The starting design is a 125-residue nanobody directed at the LigA protein.

Target sequence: MSDRNMPVVPDLAGLVDLVRGETEPLYVRWSHGPQTDGDATSSRDGLTGVPLPGLSANPLRVEPWWGDRPLRLWLARRLYDYRHLRELRGPGVRPWVLAATECGRGPDNEPLVVGIRPVAWIDDAVLAECEKQIADQQSAEWGPLDRRSGRRPAD

Starting nanobody: QVQLQESGGGLVQPGGSLRLSCAASGLTSSNDVVGWFRQAPGKEREFVAMIRWSGDRTDYADSVKGRFTISRDNGKNTVYLQMDSLKPEDTAVYYCAAIIYSRDGGVLTLSEISWGQGTQVTVSS

Folding the sequences together gives this model.
């Protein structure tokens, strides 16, 4: 029900505006949508198999070491880094933005969130823009400040 | 520093009601969240309910929707969990948690999670 009525973020600028305007912490999740996920169990401890509270999600928040670099580039890198989940999780998987409350971490140190408010689907055009932003950065002469010891998100 | 004190637990018959209280001090942001979690013997801690400190958003686990109500006393820094139509499956230690955010670069960042000591709720005939 709510999946079909959720708005769609149409471009990367719209995602930037969404992140800047939201009063709650924002995450992205790659799945078949909030209705489907509401029927699924939470994450499980990899050793014991016991359910953990909350659903895994990847944060959209900028890390302090990003400094003064544009939020647009941060979001592009985050979506680019996370997009492997589409291929991993199979057909029909789409990225969507949620407001939520982090309550813990899963076995791969991924945020686990509760109190989920679905916000928006992320259109494929945003993902294409993210790829272009990353490609443009790689094709340009970069300085020492462009060096990154980026962490691969766990989901 | 955030300090949390739960109270209001006890023994109640199925179908009965209890009201839990969480006295919270040290919260400084309208984006902070106070939540209730519970842990039954042999199970992992699970989410029950939450309220954003501004009071403008609440959320509930599916298993308690329509039976439990979370609320906040604006004047006393106290969060309540009203539990109605209690079932044996609600038996657990109930924990209050404060989830603290700070704004960094225009984006909210999780700063810490603080837990209360817990209060026992037992639903049994």
């Amino acid at each position: 029900m709510s999946d079909r009525n959720m708005p769609v973020v149409p471009d990367l600028a719209g995602l930037v505006d969404l992140v800047r305007g939201e009063t709650e912490p924002l995450y992205v999740r790659w799945s078949h949508g909030p209705q489907t996920d509401g029927d699924a169990t939470s994450s499980r401890d990899g050793l014991t198999g016991v359910p953990l509270p909350g659903l895994s999600a990847n944060p959209l928040r900028v890390e302090p070491w990003w400094g003064d670099r544009p939020l647009r580039l941060w979001l592009a890198r985050r979506l680019y880094d996370y997009r492997h989940l589409r291929e991993l999780r199979g057909p029909g998987v789409r990225p969507w933005v949620l407001a939520a409350t982090e309550c813990g971490r899963g076995p791969d140190n991924e945020p686990l969130v509760v109190g989920i408010r679905p916000v928006a689907w992320i259109d494929d055009a945003v993902l294409a823009e993210c790829e272009k932003q990353i490609a443009d950065q790689q094709s340009a002469e970069w300085g020492p400040l462009d060096r990154r010891s980026g962490r691969r998100p766990a989901d | 520093q955030v300090q949390l004190q739960e109270s209001g637990g006890g023994l109640v018959q199925p179908g009965g009601s209890l009201r839990l209280s969480c006295a919270a001090s040290g919260l400084t942001s309208s984006n902070d969240v106070v939540g209730w979690f519970r842990q039954a013997p042999g199970k992992e801690r699970e989410f029950v309910a939450m309220i954003r400190w501004s009071g403008d958003r609440t959320d509930y686990a599916d298993s308690v929707k329509g039976r439990f109500t979370i609320s906040r006393d604006n004047g006393k820094n106290t969060v309540y969990l009203q539990m109605d139509s209690l079932k044996p499956e609600d038996t657990a230690v109930y924990y209050c948690a404060a989830i603290i955010y700070s704004r960094d670069g225009g984006v909210l960042t999780l700063s810490e999670i603080s837990w209360g000591q817990g209060t026992q709720v037992t639903v049994s005939s």

Residues are numbered sequentially along each chain, not by an antibody scheme. All structures and outcomes here are computed predictions, and none comes from an assay.

The nanobody's CDR3 loop lies across LigA's Glu24, Pro25, Arg61, Val62 and the strand from Thr101 to Cys103. CDR2 meets the target's Glu24 and the stretch from Gly115 to Arg117, while two framework residues, Phe37 and Phe47, rest on LigA's Cys103 and Val114. Each mutant is built on the best design so far, called the working design, and compared with it.

## Mutant 1: Y101W and L108P

Swapping in Y101W and L108P is predicted to leave a far weaker binder. In CDR3, Tyr101 and Leu108 both lean on LigA's Pro25, and the tyrosine hydrogen-bonds to the backbone of target Glu102. The mutant has no reliable bound structure. Tryptophan's bulk or proline's rigid backbone could be responsible.

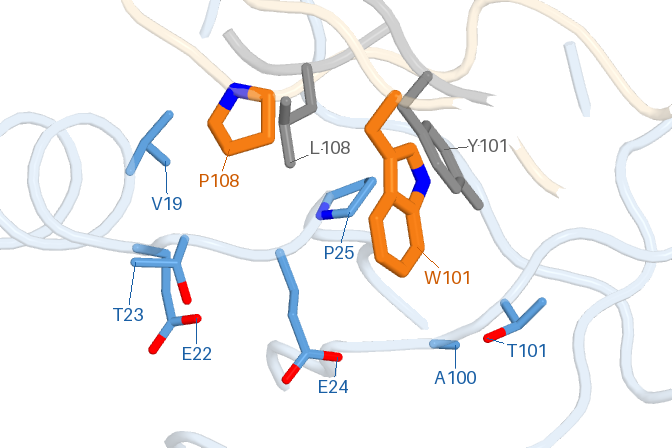
Y101W and L108P near LigA's Glu24, Pro25 and Thr101, with old side chains gray, new ones orange and target residues blue. Throughout, dashed lines are the polar contacts of just the one model drawn; the text counts only contacts that most of the models share.

## Mutant 2: R57N

After R57N, modelled binding moves sharply downward. Arg57 of CDR2 forms a salt bridge with LigA's Glu24 and a hydrogen bond to its Gly115 backbone, despite the like charge of target Arg117 nearby. Asparagine is shorter and neutral, so it probably sacrifices more attraction than it relieves repulsion.

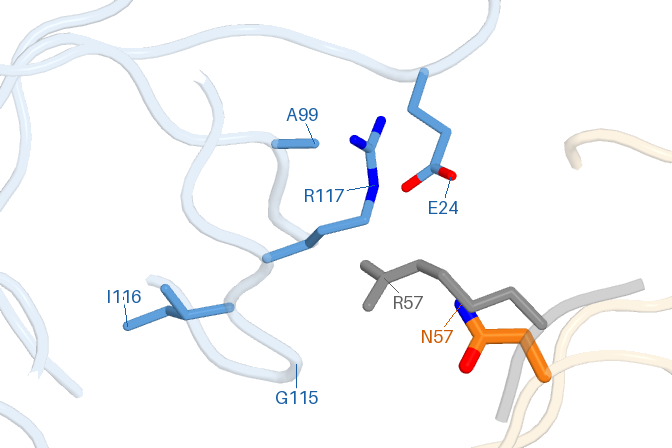
R57N beside LigA's Glu24, Gly115 and Arg117.

## Mutant 3: R52K

The R52K mutant's predicted affinity sinks below that of the working design. Arg52 of CDR2 lies against LigA's Glu24, whereas the lysine cannot be placed with confidence. Since both are positive, arginine's broad, flat guanidinium group may matter beyond its charge.

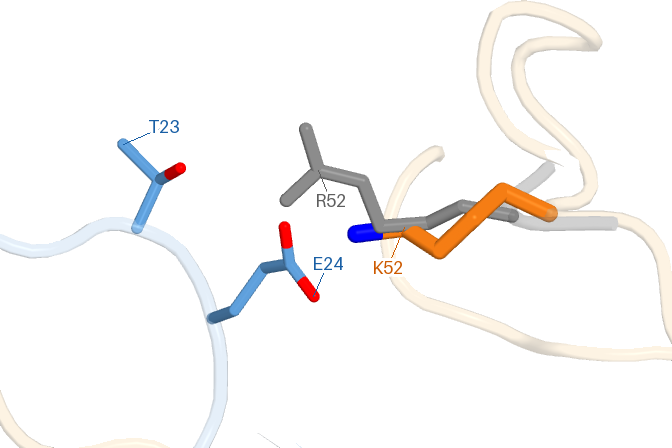
R52K beside LigA's Thr23 and Glu24.

## Mutant 4: N31Y and I113N

With N31Y and I113N, the nanobody ends up binding far worse in the model. Asn31 of CDR1 only grazes LigA's Thr23, while Ile113 of CDR3 sits on the target's Cys103. Making that nonpolar contact polar is a plausible cost, although the new tyrosine may contribute.

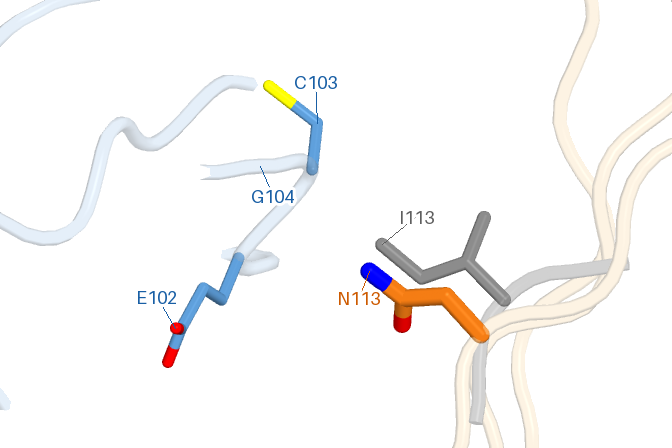
I113N beside LigA's Glu102, Cys103 and Gly104.

## Mutant 5: L110W and I113V

Computationally, the nanobody carrying L110W and I113V compares very unfavorably with the working design. Its Leu110 and Ile113 originally cover adjacent strand residues of LigA, Glu102 and Cys103. Enlarging one side chain while shortening the other may spoil that fit.

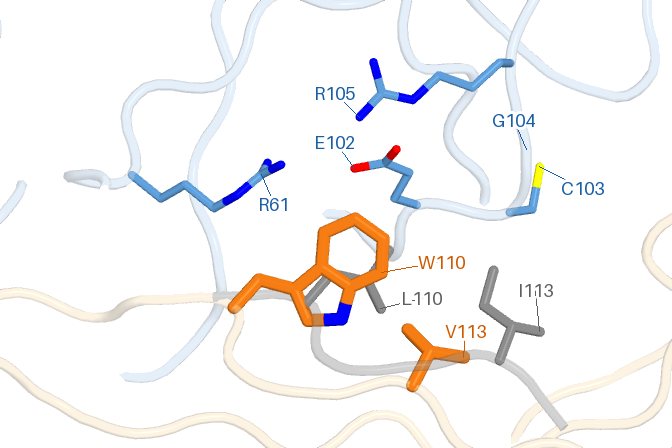
L110W and I113V near LigA's Arg61, Glu102 and Cys103.

## Mutant 6: L108R

Swapping in L108R is expected to weaken binding greatly. The binder's Leu108 touches LigA's Glu24 and Pro25. Arginine might seem a good partner for the glutamate, but no convincing complex emerges. The binder's Arg52 and Arg57 already attend that residue, so a nonpolar side chain may serve better than another charge.

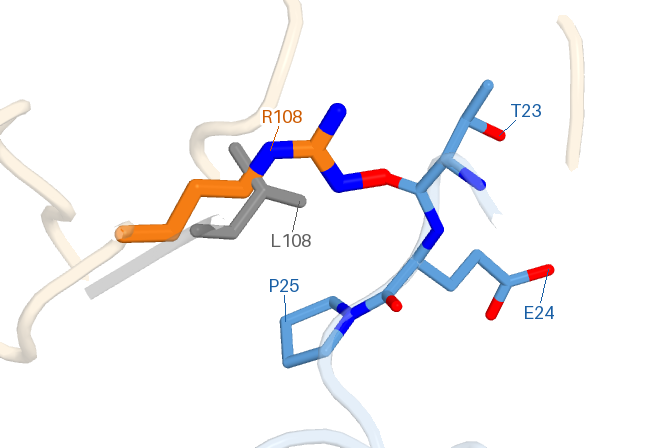
L108R beside LigA's Thr23, Glu24 and Pro25.

## Mutant 7: G106Y

After G106Y, modelled binding moves upward. Gly106 of CDR3 has no lasting contact with LigA, but tyrosine reaches the target's Val62 and the helical residues Arg20 and Leu71. Covering this extra surface with a ring likely explains the gain.

Other contacts adjust. The binder's Arg103 gains a hydrogen bond to the backbone of target Thr23, and its Val107 trades LigA's Arg61 for Pro64. G106Y joins the working design.

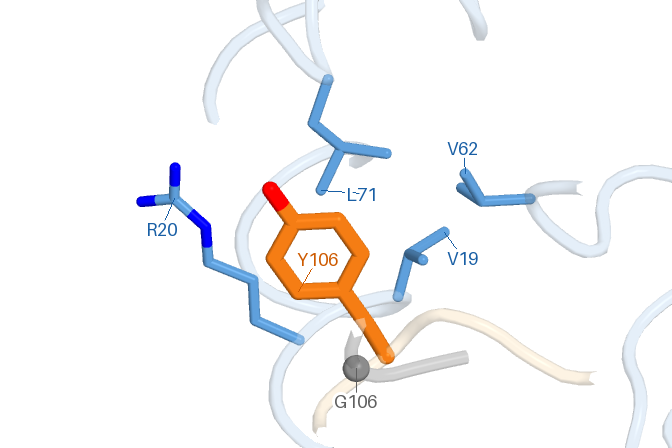
G106Y among LigA's Arg20, Val62 and Leu71.

## Mutant 8: V107T and I113T

With V107T and I113T, predicted affinity stays about level. The binder's Val107 rests on LigA's Val62 and Pro64. Threonine, similar in size but bearing a hydroxyl, instead meets target Arg61 and hydrogen-bonds to the Val62 backbone. Meanwhile, binder position 113 loses its hold on target Cys103, and binder Arg103 leaves target Thr23. Gains and losses may cancel, and neither swap is kept.

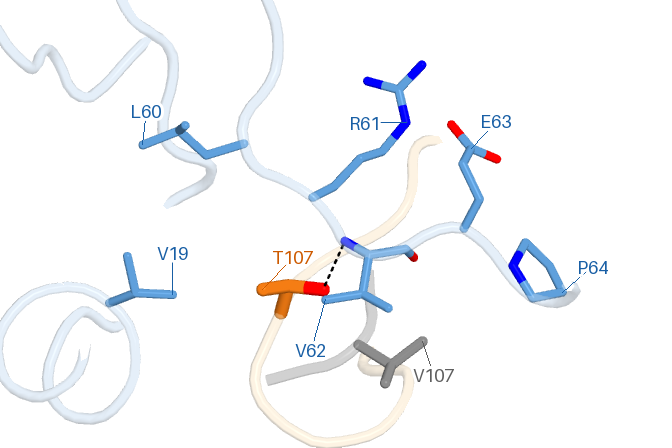
V107T beside LigA's Arg61, Val62 and Pro64.

## Mutant 9: I99Y

As for I99Y, the nanobody ends up with far worse computed binding. Ile99, at the base of CDR3, shares LigA's Thr101 with the binder's Val33. The mutant cannot be positioned reliably, perhaps because the aromatic ring is too large for this space.

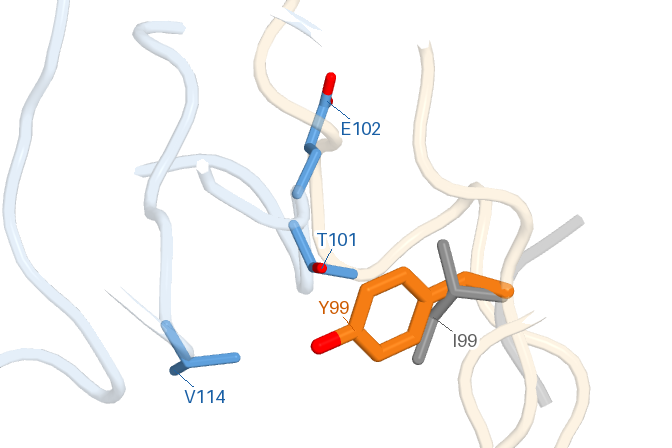
I99Y, overlaid on the working design's pose, near LigA's Thr101, Glu102 and Val114.

## Mutant 10: R57P and R103G

In the calculations, the nanobody carrying R57P and R103G binds much less favorably. The swaps remove the arginine that pairs with LigA's Glu24 and the one that bonds to its Thr23 backbone. Given R57N, losing the binder's Arg57 could be enough, but the two effects are not separated here.

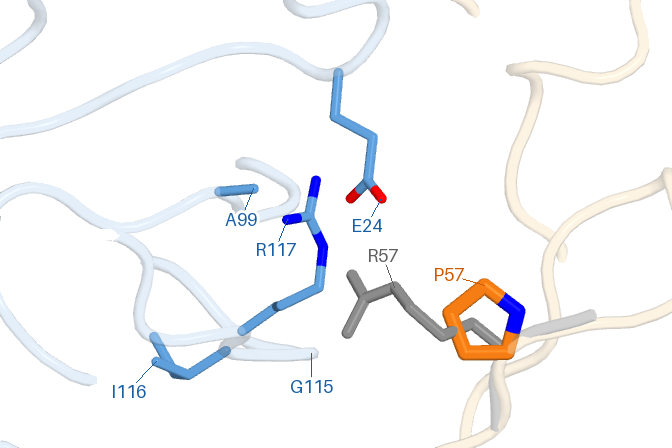
R57P, overlaid on the working design's pose, near LigA's Glu24, Gly115 and Arg117.

## Mutant 11: I113T

Swapping in I113T alone leaves a far weaker predicted binder. Threonine is smaller and more polar than isoleucine and apparently covers LigA's Cys103 poorly. The same swap is tolerated alongside V107T in mutant 8, which suggests that the binder's Thr107 compensates there.

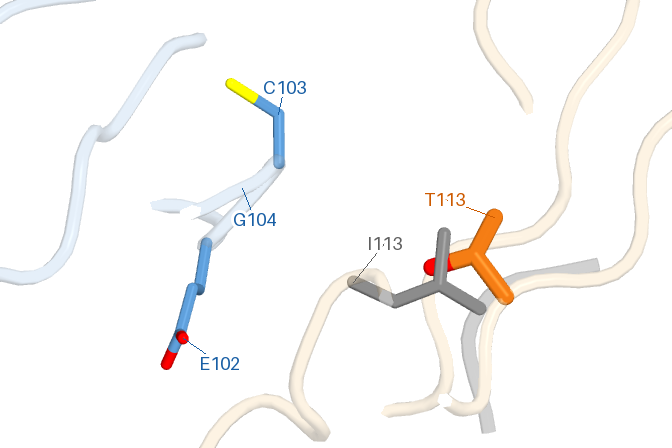
I113T, overlaid on the working design's pose, near LigA's Glu102, Cys103 and Gly104.

## Mutant 12: L110A

After L110A, modelled binding falls steeply. The binder's Leu110 lies against LigA's Glu102, and alanine's methyl group probably cannot span the gap. Even a charged residue such as glutamate offers methylene groups for a leucine to rest on.

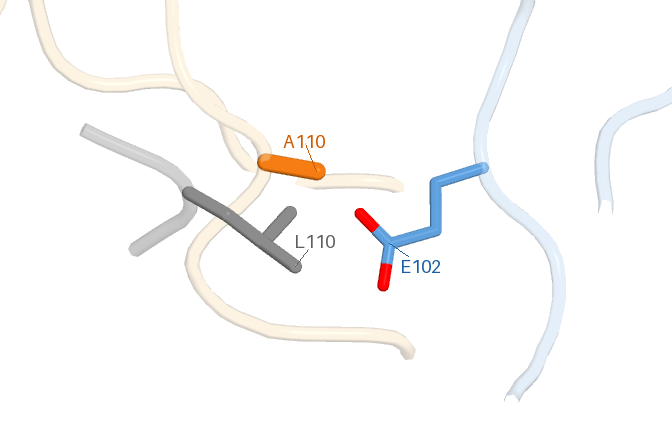
L110A beside LigA's Glu102.

## Mutant 13: Y101N and L108P

With Y101N and L108P, expected affinity sinks far below that of the working design. Both binder side chains that flank LigA's Pro25 are replaced, and no dependable binding arrangement remains. Because mutant 1 also contains L108P, neither result shows what position 101 tolerates alone.

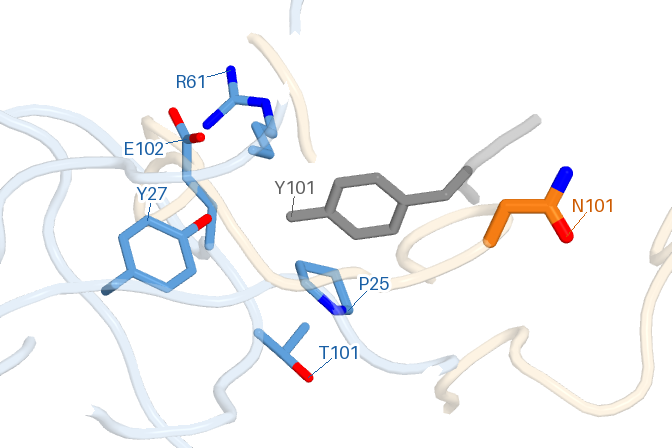
Y101N, overlaid on the working design's pose, near LigA's Pro25, Tyr27 and Glu102.

## Mutant 14: D59S and V107T

With D59S and V107T, the nanobody ends up binding better in the model. Ser59 of CDR2 touches LigA's Gly115 as the aspartate did, but without the charge. The binder's Thr107 again meets target Arg61 and bonds to the backbone of target Val62. The binder's Arg52 also takes over from its Arg103 in bonding to LigA's Thr23 backbone.

Mutants 8 and 11 point to threonine as a contributor, though serine's share is unknown. Both swaps join the working design.

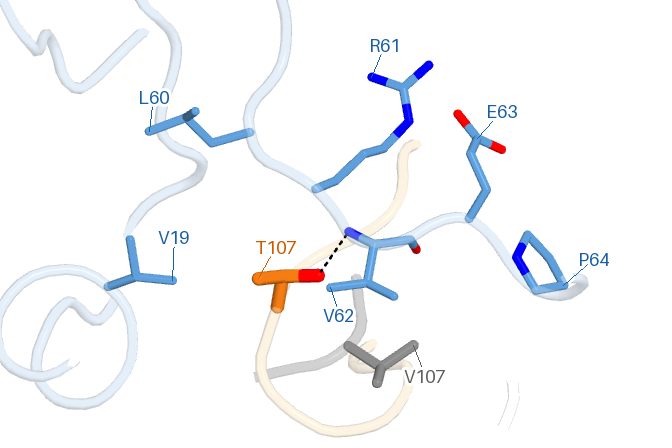
V107T near LigA's Leu60, Arg61, Val62 and Pro64.

## Mutant 15: I99Y

Computationally, adding I99Y to the updated working design is very unfavorable to binding. Tyrosine still touches LigA's Thr101, but the binder's Val33 loses that contact, its Phe37 leaves target Val114, and its Tyr101 loses a hydrogen bond to target Tyr27. The ring seems to wedge neighboring contacts apart, which would also account for mutant 9.

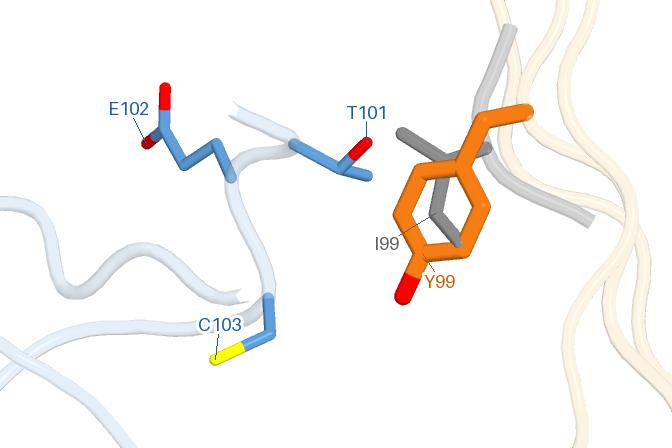
I99Y beside LigA's Thr101, Glu102 and Cys103.

## The final design

The best design carries D59S, G106Y and V107T. It is predicted to bind far better than the starting nanobody, with moderate confidence in the modelled interface.

Final sequence: QVQLQESGGGLVQPGGSLRLSCAASGLTSSNDVVGWFRQAPGKEREFVAMIRWSGDRTSYADSVKGRFTISRDNGKNTVYLQMDSLKPEDTAVYYCAAIIYSRDGYTLTLSEISWGQGTQVTVSS

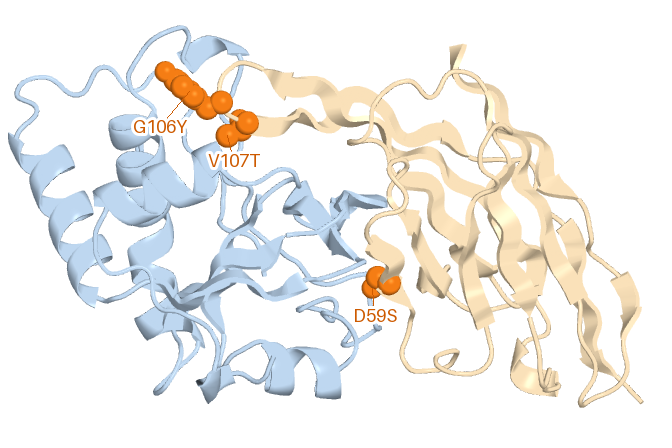
The final complex, with LigA pale blue, the nanobody pale orange and the side chains changed by D59S, G106Y and V107T as orange spheres.

The predictions favor a binder that covers LigA's Thr101 to Cys103 strand with medium-sized aliphatic side chains, here Ile99, Leu110 and Ile113. They favor arginines at binder positions 52 and 57 beside target Glu24, with the binder's Tyr101 and Leu108 retained around target Pro25. The gains come with an aromatic ring at binder position 106, reaching LigA's Arg20 and Leu71, and with threonine at 107, bonding to the target's Val62 backbone, accompanied by serine at 59.

The changes to avoid in the binder are aromatic bulk at 99, truncation at 110, a small polar residue at 113, positive charge at 108, and loss of either arginine at 52 or 57. Proline at 108 is also suspect, although it appears only in paired swaps.